# Designing a minibinder against a DinB family protein

The target is a DinB family protein from an Alphaproteobacteria bacterium.

Target sequence: MGAFEPRLVRLCHALDHLNQLHDDLIRVPPDASGWQPPAGFDEGARALAAWLDITKHPEAAPKAAVFKAIGDASNQLADERTTGRDKILQDVALQRTPAETARGGLELLGWADRTFYHAWRLAESLRIASGNQPAAS

Starting binder sequence: SRLRRRLRRRFLRSLRRARRDLARLVRLGRSGKRLAAPTVRIIDLLLRIVTRAEAAVVQARAELAAATGDRSIIYGDDGESWEYYLRR

A model of the two together, with the target as the first chain:
Amino acid sequence: MGAFEPRLVRLCHALDHLNQLHDDLIRVPPDASGWQPPAGFDEGARALAAWLDITKHPEAAPKAAVFKAIGDASNQLADERTTGRDKILQDVALQRTPAETARGGLELLGWADRTFYHAWRLAESLRIASGNQPAAS
Amino acid sequence: SRLRRRLRRRFLRSLRRARRDLARLVRLGRSGKRLAAPTVRIIDLLLRIVTRAEAAVVQARAELAAATGDRSIIYGDDGESWEYYLRR
């Protein structure tokens, strides 16, 4: 009984984030003309690829650096969303960007922020639910 | 216990939703047109990770069913295992 309920709770959390990722992937914003991916996309791609490698080799010891990299990429994208929003709004105010293009850019920044956040939390929830995890502070 | 039953019910409901959303993602990926995003590589990585995460949930579910003797945790609402779905 002792380990069943906490592990099941963690699996429920993993499923919640997985469902949110499903929603985000179904609702990827349309391509916005002139939009440049934030720098966090490159870091996020490397972190996701490293995580994919771990899932292919579940017998290997967990690599804390991979999970930290996912979290760092998520935090970087959250910061870039704030900075990117301000730059996009400034470019609209200075008439450098059409409003429709600005709206697309804002949607892609939000999508990236939400998507990587839920990917990070999914990875963390699955790592904890694996039953190998010491109590993390 | 009552808590155990609530958690199991929430888990099965969330898994049912994940299965439906996966089917929608597979259809969307086959169309290709809705995924013409500026970072197709990121979307592809996320789809692969989603697929692997669902396999991990299925495996953890099987381990919980074995540990508790409750096989109702293993199957979805139509009796198909997630392993079949993940291979499509």
């Amino acid at each position: 009984m002792g380990a069943f309920e906490p592990r099941l709770v963690r699996l429920c959390h993993a499923l919640d984030h997985l469902n949110q990722l499903h929603d985000d992937l179904i609702r990827v914003p349309p391509d916005a003309s002139g939009w440049q991916p934030p720098a966090g996309f490159d870091e996020g791609a490397r972190a996701l690829a490293a995580w994919l490698d771990i899932t292919k080799h579940p017998e290997a010891a967990p690599k804390a650096a991979v999970f930290k990299a996912i979290g760092d990429a998520s935090n970087q994208l959250a910061d870039e969303r704030t900075t990117g929003r301000d730059k996009i709004l400034q470019d609209v105010a200075l008439q450098r960007t059409p409003a429709e293009t600005a709206r697309g850019g804002l949607e892609l920044l939000g999508w990236a922020d939400r998507t990587f956040y839920h990917a990070w939390r999914l990875a963390e929830s699955l790592r904890i639910a694996s039953g190998n995890q010491p109590a993390a502070s | 216990s009552r808590l155990r039953r609530r958690l199991r019910r929430r888990f099965l409901r969330s898994l049912r939703r994940a299965r439906r959303d996966l089917a929608r993602l597979v259809r969307l990926g086959r169309s290709g047109k809705r995924l013409a995003a500026p970072t197709v590589r990121i979307i592809d990585l996320l789809l692969r990770i989603v697929t692997r995460a669902e396999a991990a949930v299925v495996q953890a579910r099987a381990e919980l069913a074995a540990a508790t003797g409750d096989r109702s945790i293993i199957y979805g609402d139509d009796g198909e295992s997630w392993e079949y779905y993940l291979r499509r």

Binding was never measured here, and every structure and effect described comes from computational prediction.

## The beginning of helix 1

Round 1 combined R4Q, L7D and A36S. In the binder's first helix, Arg4 lay against the target's Met1 and Phe4, and Leu7 against its Leu8 and Val9; Ala36, in a loop, grazed target Asp31. The variant scored above the starting design and became the parent. Gln4 and Asp7 held no lasting contacts, but Ser36 hydrogen-bonded to Asp31, including through the backbone. A hydroxyl suits a carboxylate neighbor and may have helped anchor the loop, although no change was tested alone.

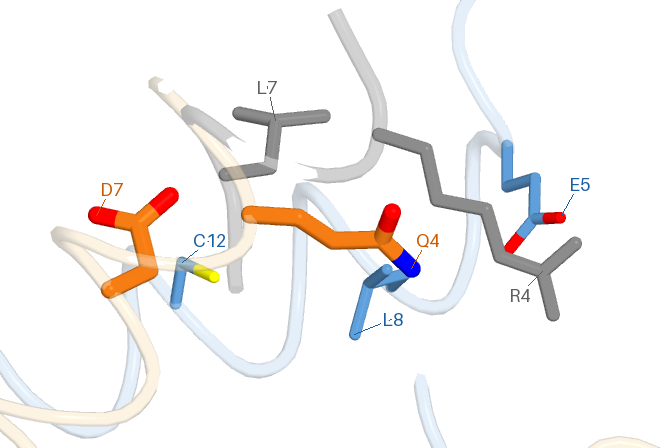
L7D and R4Q near target Glu5, Leu8 and Cys12, with the old binder overlaid on the new pose (old side chains gray, new ones orange, target residues blue). The close-ups each come from a single predicted structure, whose polar contacts are dashed; the description keeps to bonds found in a majority of the models.

Round 2 made the single change D7F, replacing an aspartate that had no regular partner on the target. Predicted binding was stronger, and the phenylalanine was kept. Phe7 formed no persistent contact either, while binder Val26 gained one with target Ile26. Removing a charge near a nonpolar surface may have helped, but the contacts do not explain the gain.

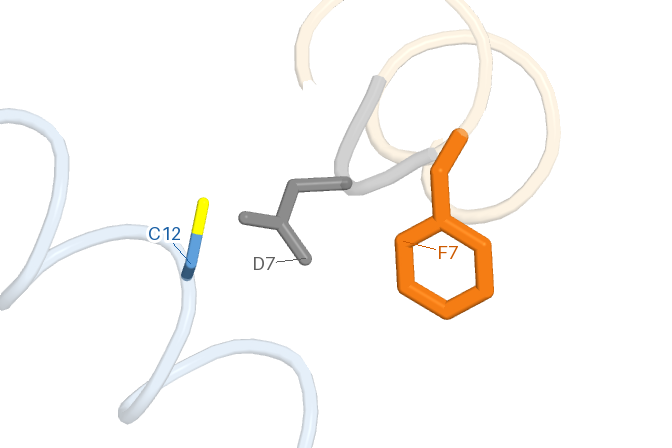
D7F beside target Cys12.

## The hydrophobic face of helix 2

Round 3 brought I42F, Q59A and R61M into helix 2. Ile42 sat against the target's Phe41, Ala45 and Phe116, Gln59 had no stable contact, and Arg61 only brushed target Leu11. The combination was computed to be unfavorable and was dropped. Phe42 kept Phe41 and Phe116 and exchanged Ala45 for Trp111 and Thr115, while the other two positions behaved as before. Binder residues 22 and 26 lost target Ile26, so the larger ring may have disturbed the fit of neighboring parts.

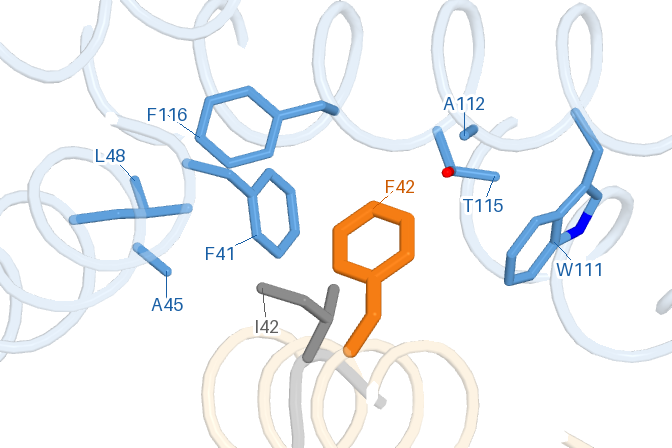
I42F among target Phe41, Ala45, Trp111, Thr115 and Phe116.

Round 4 tested I49L alone, at a helix 2 position that rested on the target's Leu48, Trp51 and Leu52. Predicted affinity was much lower, so Ile49 stayed. The leucine left Leu52 and reached Ala119 and Leu122, and the binder moved on the target, with its Leu22 losing target His22 and Ile26. Leucine and isoleucine have the same volume but branch differently, which in this parent apparently favored a poorer placement.

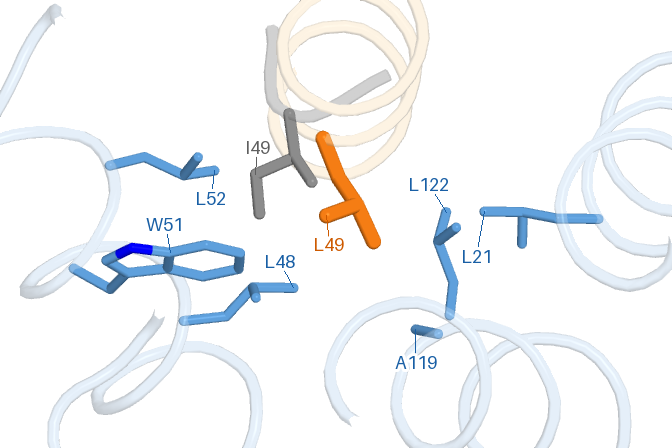
I49L with target Leu48, Trp51, Leu52, Ala119 and Leu122.

## Helix 1 along the target's leucines

In round 5 the change was R8F, where the binder's arginine had only skimmed target Leu8. This design scored above the parent and replaced it. Phe8 settled against the target's Leu8 and Leu11, and as the binder repositioned, its Phe7 and Arg10 reached target Leu15 and its Phe11 met target Leu11. An aromatic ring probably covers this leucine-rich surface better than a charged side chain, enough to outweigh contacts lost farther along the helix.

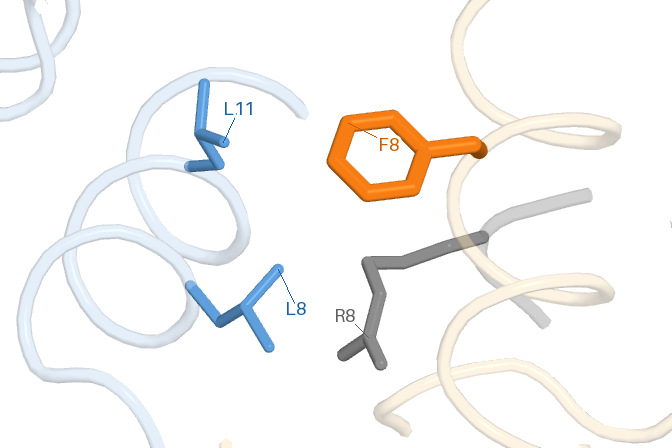
R8F beside target Leu8 and Leu11, with the old binder overlaid on the new pose.

Round 6 paired R10N with F11M. Binder Arg10 leaned on target Leu15, and Phe11 spanned the target's Leu11, Ala14, Leu15 and Leu18. Predicted binding was far weaker, and both changes were discarded. Asn10 no longer engaged the target, Met11 kept only Leu11 and Leu15, and the binder's Phe7 lost Leu15 too. Thinner coverage of the hydrophobic strip is a likely cause, though the two changes cannot be separated.

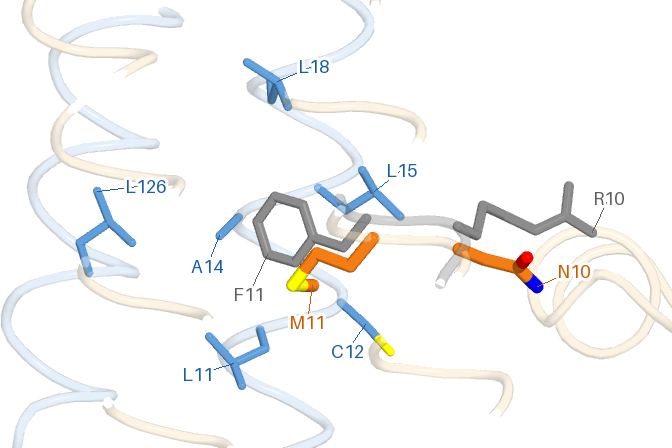
F11M and R10N facing target Leu11, Ala14, Leu15 and Leu18.

## The first loop and the end of helix 2

Round 7 introduced R34F and A67R. In the binder's loop, Arg34 hydrogen-bonded to the backbone of target Val28, touched Pro30 and shared a backbone hydrogen bond with Asp31. Ala67, at the far end of helix 2, had no consistent partner. The pair was computed to be favorable and was carried forward. Phe34 retained only the backbone bond to Asp31, while Arg67 formed a salt bridge with target Glu5. That charge pair is a plausible source of the gain, but neither change was isolated.

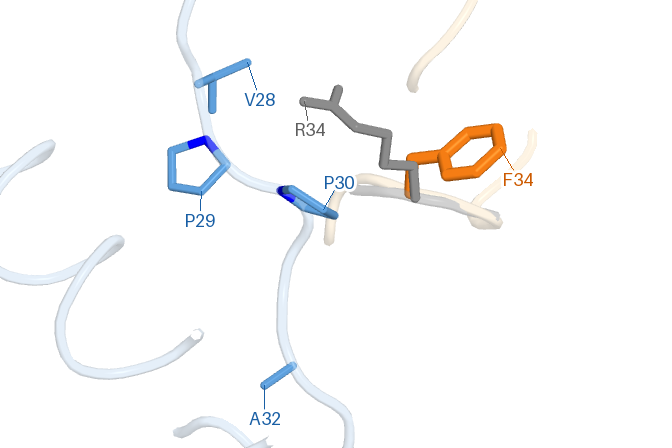
R34F near target Val28, Pro29, Pro30 and Ala32.

## Where helices 1 and 2 meet the target

Round 8 combined F8L, S14F and T39I. Binder Phe8 covered the target's Leu8 and Leu11, Ser14 hydrogen-bonded to its Asn19, and Thr39, early in helix 2, touched its Trp111. The variant scored far below the parent and was set aside. Leu8 of the binder reached only target Leu8, Phe14 spread over Leu15, Leu18, Asn19 and His22, and Ile39 added Trp35. The new nonpolar contacts apparently did not repay the loss of the ring at position 8, the Asn19 bond and the backbone bond from binder Ser36 to Asp31.

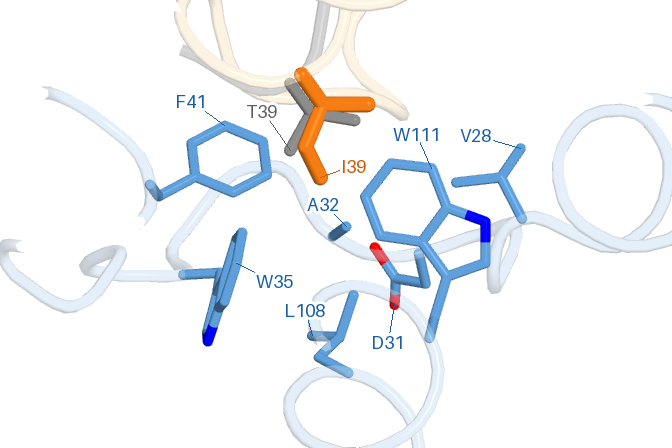
T39I near target Trp35, Phe41 and Trp111.

Round 9 tried I42F with Y85V. Binder Ile42 now contacted the target's Phe41 and Phe116, while Tyr85 in helix 3 lightly touched its Cys12 and His13. Predicted affinity was lower, and the parent was retained. Phe42 found no additional partner and Val85 fell out of contact. Binder Ile43 lost target Val28 and binder Leu46 lost target Leu48, suggesting that the ring crowded its helix neighbors.

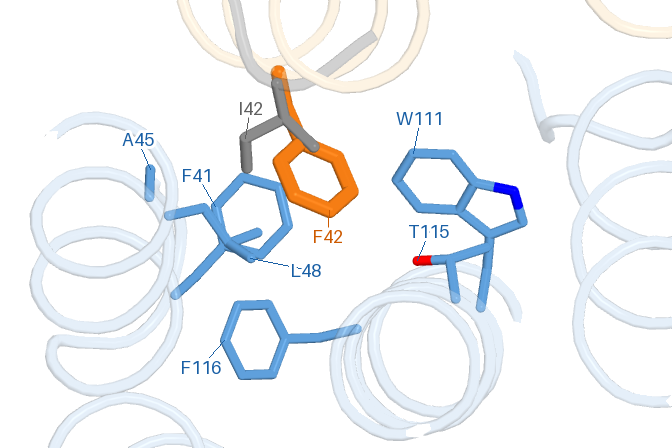
I42F between target Phe41 and Phe116, with Leu48 and Trp111 nearby.

Round 10 put T39I and I42F together, altering the binder's contact with target Trp111 and its contacts with Phe41 and Phe116, respectively. The result scored below the parent and was not kept. Ile39 added Trp35 and Phe42 added Thr115, but binder Ile43 lost Val28 and Trp111, and Leu46 again lost Leu48. The extra bulk seems to have gained local contacts at the expense of the next turn of helix.

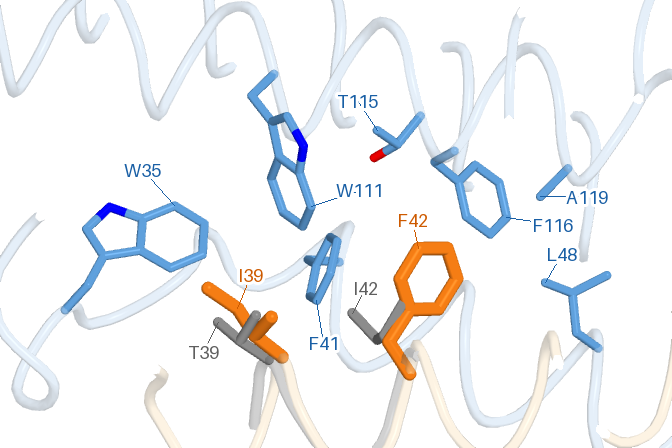
I42F and T39I among target Trp35, Phe41, Trp111, Thr115 and Phe116.

## Around the target's His22

Round 11 made D21E, I74K and Y85F. Asp21 in helix 1 hydrogen-bonded to target His22 and lay against both it and Ile26. Binder Ile74, in a loop, was marginally in contact with the target's Ala3, Phe4 and Glu5, as was Tyr85 with Cys12 and His13. The set was computed to be strongly unfavorable and was rejected. Glu21 touched Leu25 and Ile26 but not His22, Lys74 and Phe85 were disengaged, and the binder sat differently. The longer acid may have overshot the histidine, though the other changes could also have contributed.

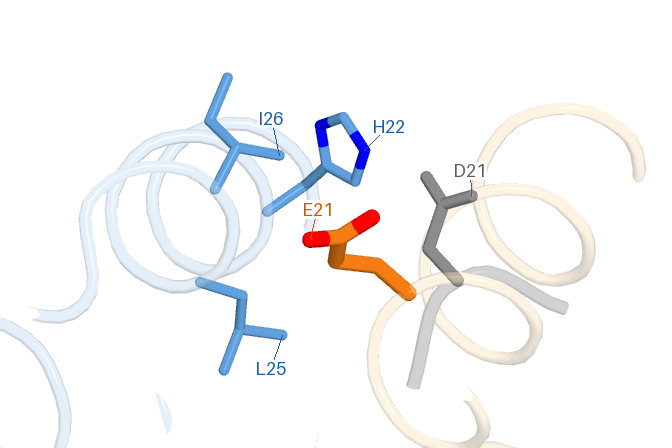
D21E next to target His22, Leu25 and Ile26.

Round 12 consisted of R17K, L22K and F34I. On helix 1, Arg17 rested on target His22 and Leu22 on target Leu25, while the backbone of Phe34 bonded to target Asp31. Predicted binding was much weaker, leaving the parent in place. Ile34 preserved the backbone bond, but neither lysine held on to the target. The binder moved, and its Phe7 and Phe8 lost target Leu11. A charge suits a leucine neighbor poorly, so L22K is a reasonable but unproven suspect.

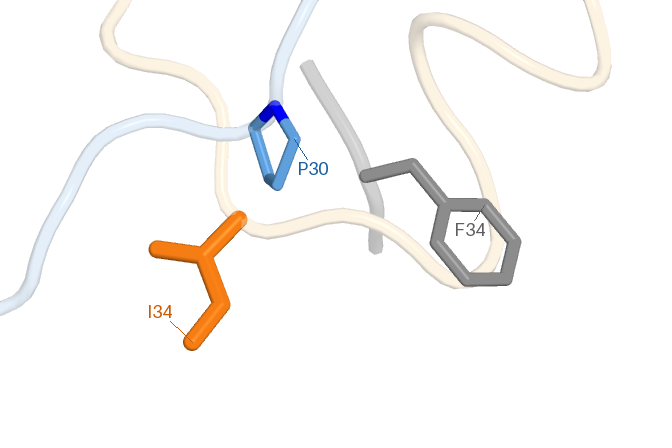
F34I beside target Pro30.

Round 13 joined S14F to L46V. Binder Ser14 had its hydrogen bond to target Asn19, and Leu46 in helix 2 nestled among the target's Leu21, Leu25 and Leu48. Predicted affinity fell below the parent's, and neither change was adopted. Phe14 covered Leu15, Leu18, Asn19 and His22, while binder Arg10 lost Leu15 and Arg17 lost His22. The shorter Val46 missed Leu48. Probably the ring displaced useful contacts, the valine underfilled its site, or both.

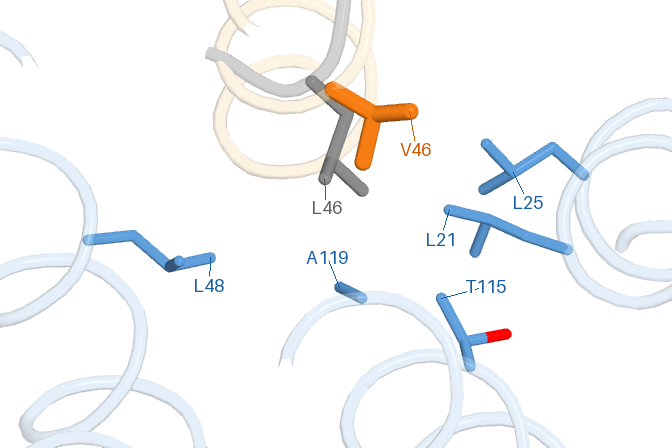
L46V facing target Leu21, Leu25 and Leu48.

## Side-chain shape along helix 2

Round 14 examined I42F by itself, at the binder's contact with target Phe41 and Phe116. It was computed to be unfavorable, and isoleucine remained. Phe42 added Thr115, but binder Ile43 lost Val28 and Trp111 and binder Leu46 lost Leu48. The ring alone thus reproduced the losses of round 10, and it is probably too bulky to let this helix sit closely.

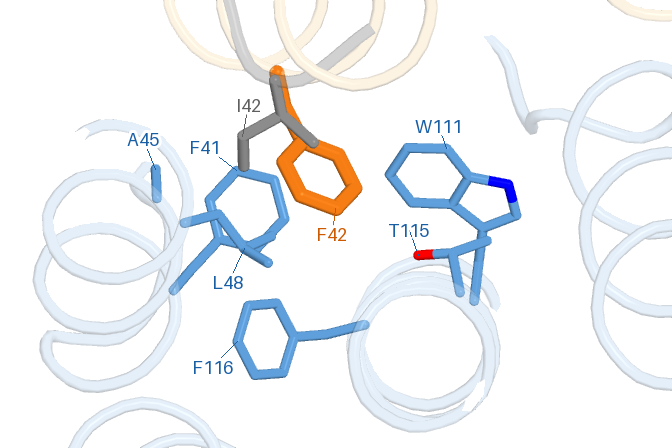
I42F with target Phe41, Leu48, Trp111, Thr115 and Phe116.

Round 15 combined S14F and I49L, replacing the serine bonded to target Asn19 and the isoleucine resting on the target's Leu48, Trp51 and Leu52. The design scored below the parent and went no further. Phe14 touched Leu18, Asn19 and His22, while binder Arg17 and Asp21 both lost contact with His22. Leu49 switched to Ala119, Leu122 and Ala123. As in the earlier S14F variants, the ring appeared to compete with its own neighbors for the histidine.

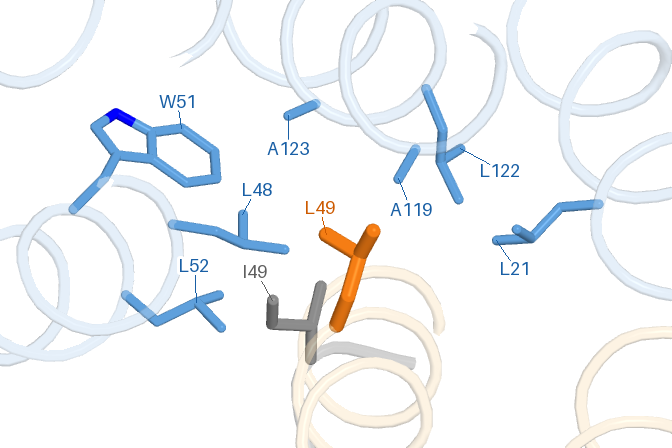
I49L between the target's Leu48, Trp51 and Leu52 and its Ala119, Leu122 and Ala123.

Round 16 shortened one side chain with I43V, where the binder's isoleucine bridged target Val28 and Trp111. Predicted binding was essentially unchanged, so the parent stood. Val43 kept Trp111 and let go of Val28, which binder Phe34 picked up. That handover may explain why the smaller residue was tolerated.

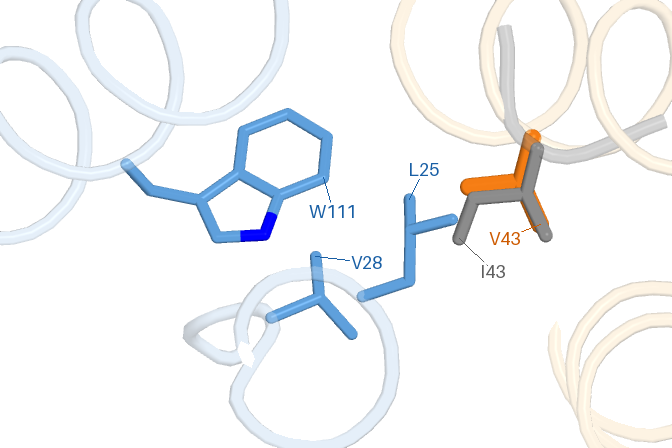
I43V near target Leu25, Val28 and Trp111.

Round 17 applied I49L alone to the current parent, whose Ile49 contacted the target's Leu48, Trp51 and Leu52. The variant scored about level with the parent and did not replace it. Leu49 moved to Ala119, Leu122 and Ala123, and binder Arg48 gained a salt bridge with target Asp53, perhaps offsetting contacts lost at binder positions 43 and 46. The contrast with round 4 shows that a change's predicted effect can depend on the parent. It also points to S14F as the likelier cause of the decline in round 15.

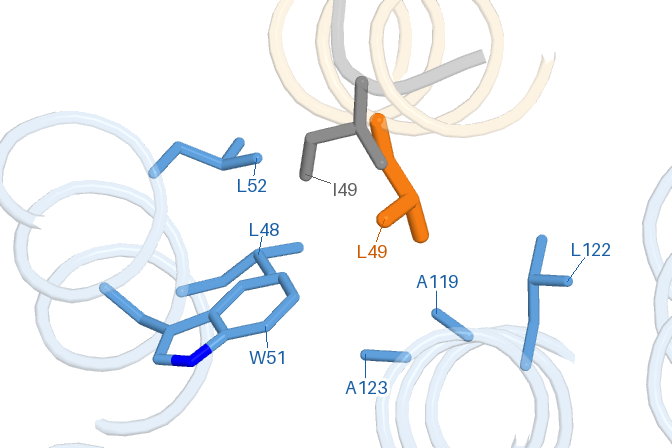
I49L with target Leu48, Trp51, Leu52, Ala119, Leu122 and Ala123.

## The edges of the interface

Round 18 paired L22V with E63M. Binder Leu22 touched target Leu25, and Glu63 in helix 2 formed a salt bridge with target Arg7. Predicted affinity was lower, and the parent was kept. Val22 still reached Leu25, whereas Met63 only grazed Arg7, Ser130, Gly131 and Asn132. Losing the charge pair is the more evident explanation, although the valine may have played a part.

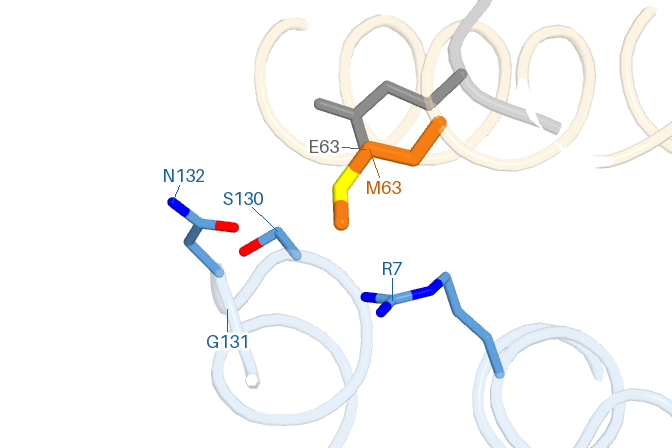
E63M near target Arg7, Ser130, Gly131 and Asn132.

## What the target wants from a binder

The best design was the one made in round 7. It carried R4Q, L7F, R8F, R34F, A36S and A67R, scored far above the starting design, and had a confidently predicted interface.

Final binder sequence: SRLQRRFFRRFLRSLRRARRDLARLVRLGRSGKFLSAPTVRIIDLLLRIVTRAEAAVVQARAELAARTGDRSIIYGDDGESWEYYLRR

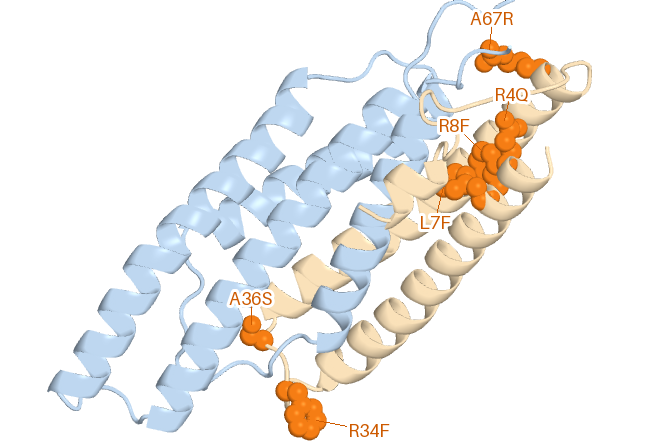
The whole final complex, with the target pale blue, the binder pale orange and side chains that differ from the start as orange spheres.

The predictions favored aromatic rings at binder positions 7, 8 and 11, covering the target's strip of Leu8, Leu11, Leu15 and Leu18. Farther along helix 1, they favored keeping a small hydrogen-bonding residue at 14 for Asn19, Arg17 and Asp21 around His22, and a nonpolar residue at 22 for Leu25. Much of this evidence came from combined changes.

On helix 2, the predictions favored medium-sized aliphatic side chains: Ile42 against the target's Phe41 and Phe116, Leu46 among its Leu21, Leu25 and Leu48, and Ile49 against its Leu48, Trp51 and Leu52. Position 43 accepted isoleucine or valine, while leucine at 49 was at best neutral. At the edges, the best design used polar partners, with Ser36 bonded to target Asp31, Glu63 paired with target Arg7 and Arg67 with target Glu5.

The predictions argued against phenylalanine at 42 or 14, where a ring gained contacts while its neighbors lost theirs. They also disfavored variants that removed the rings at 8 or 11, put lysines at 17 and 22, or gave up the His22 hydrogen bond or the Arg7 salt bridge.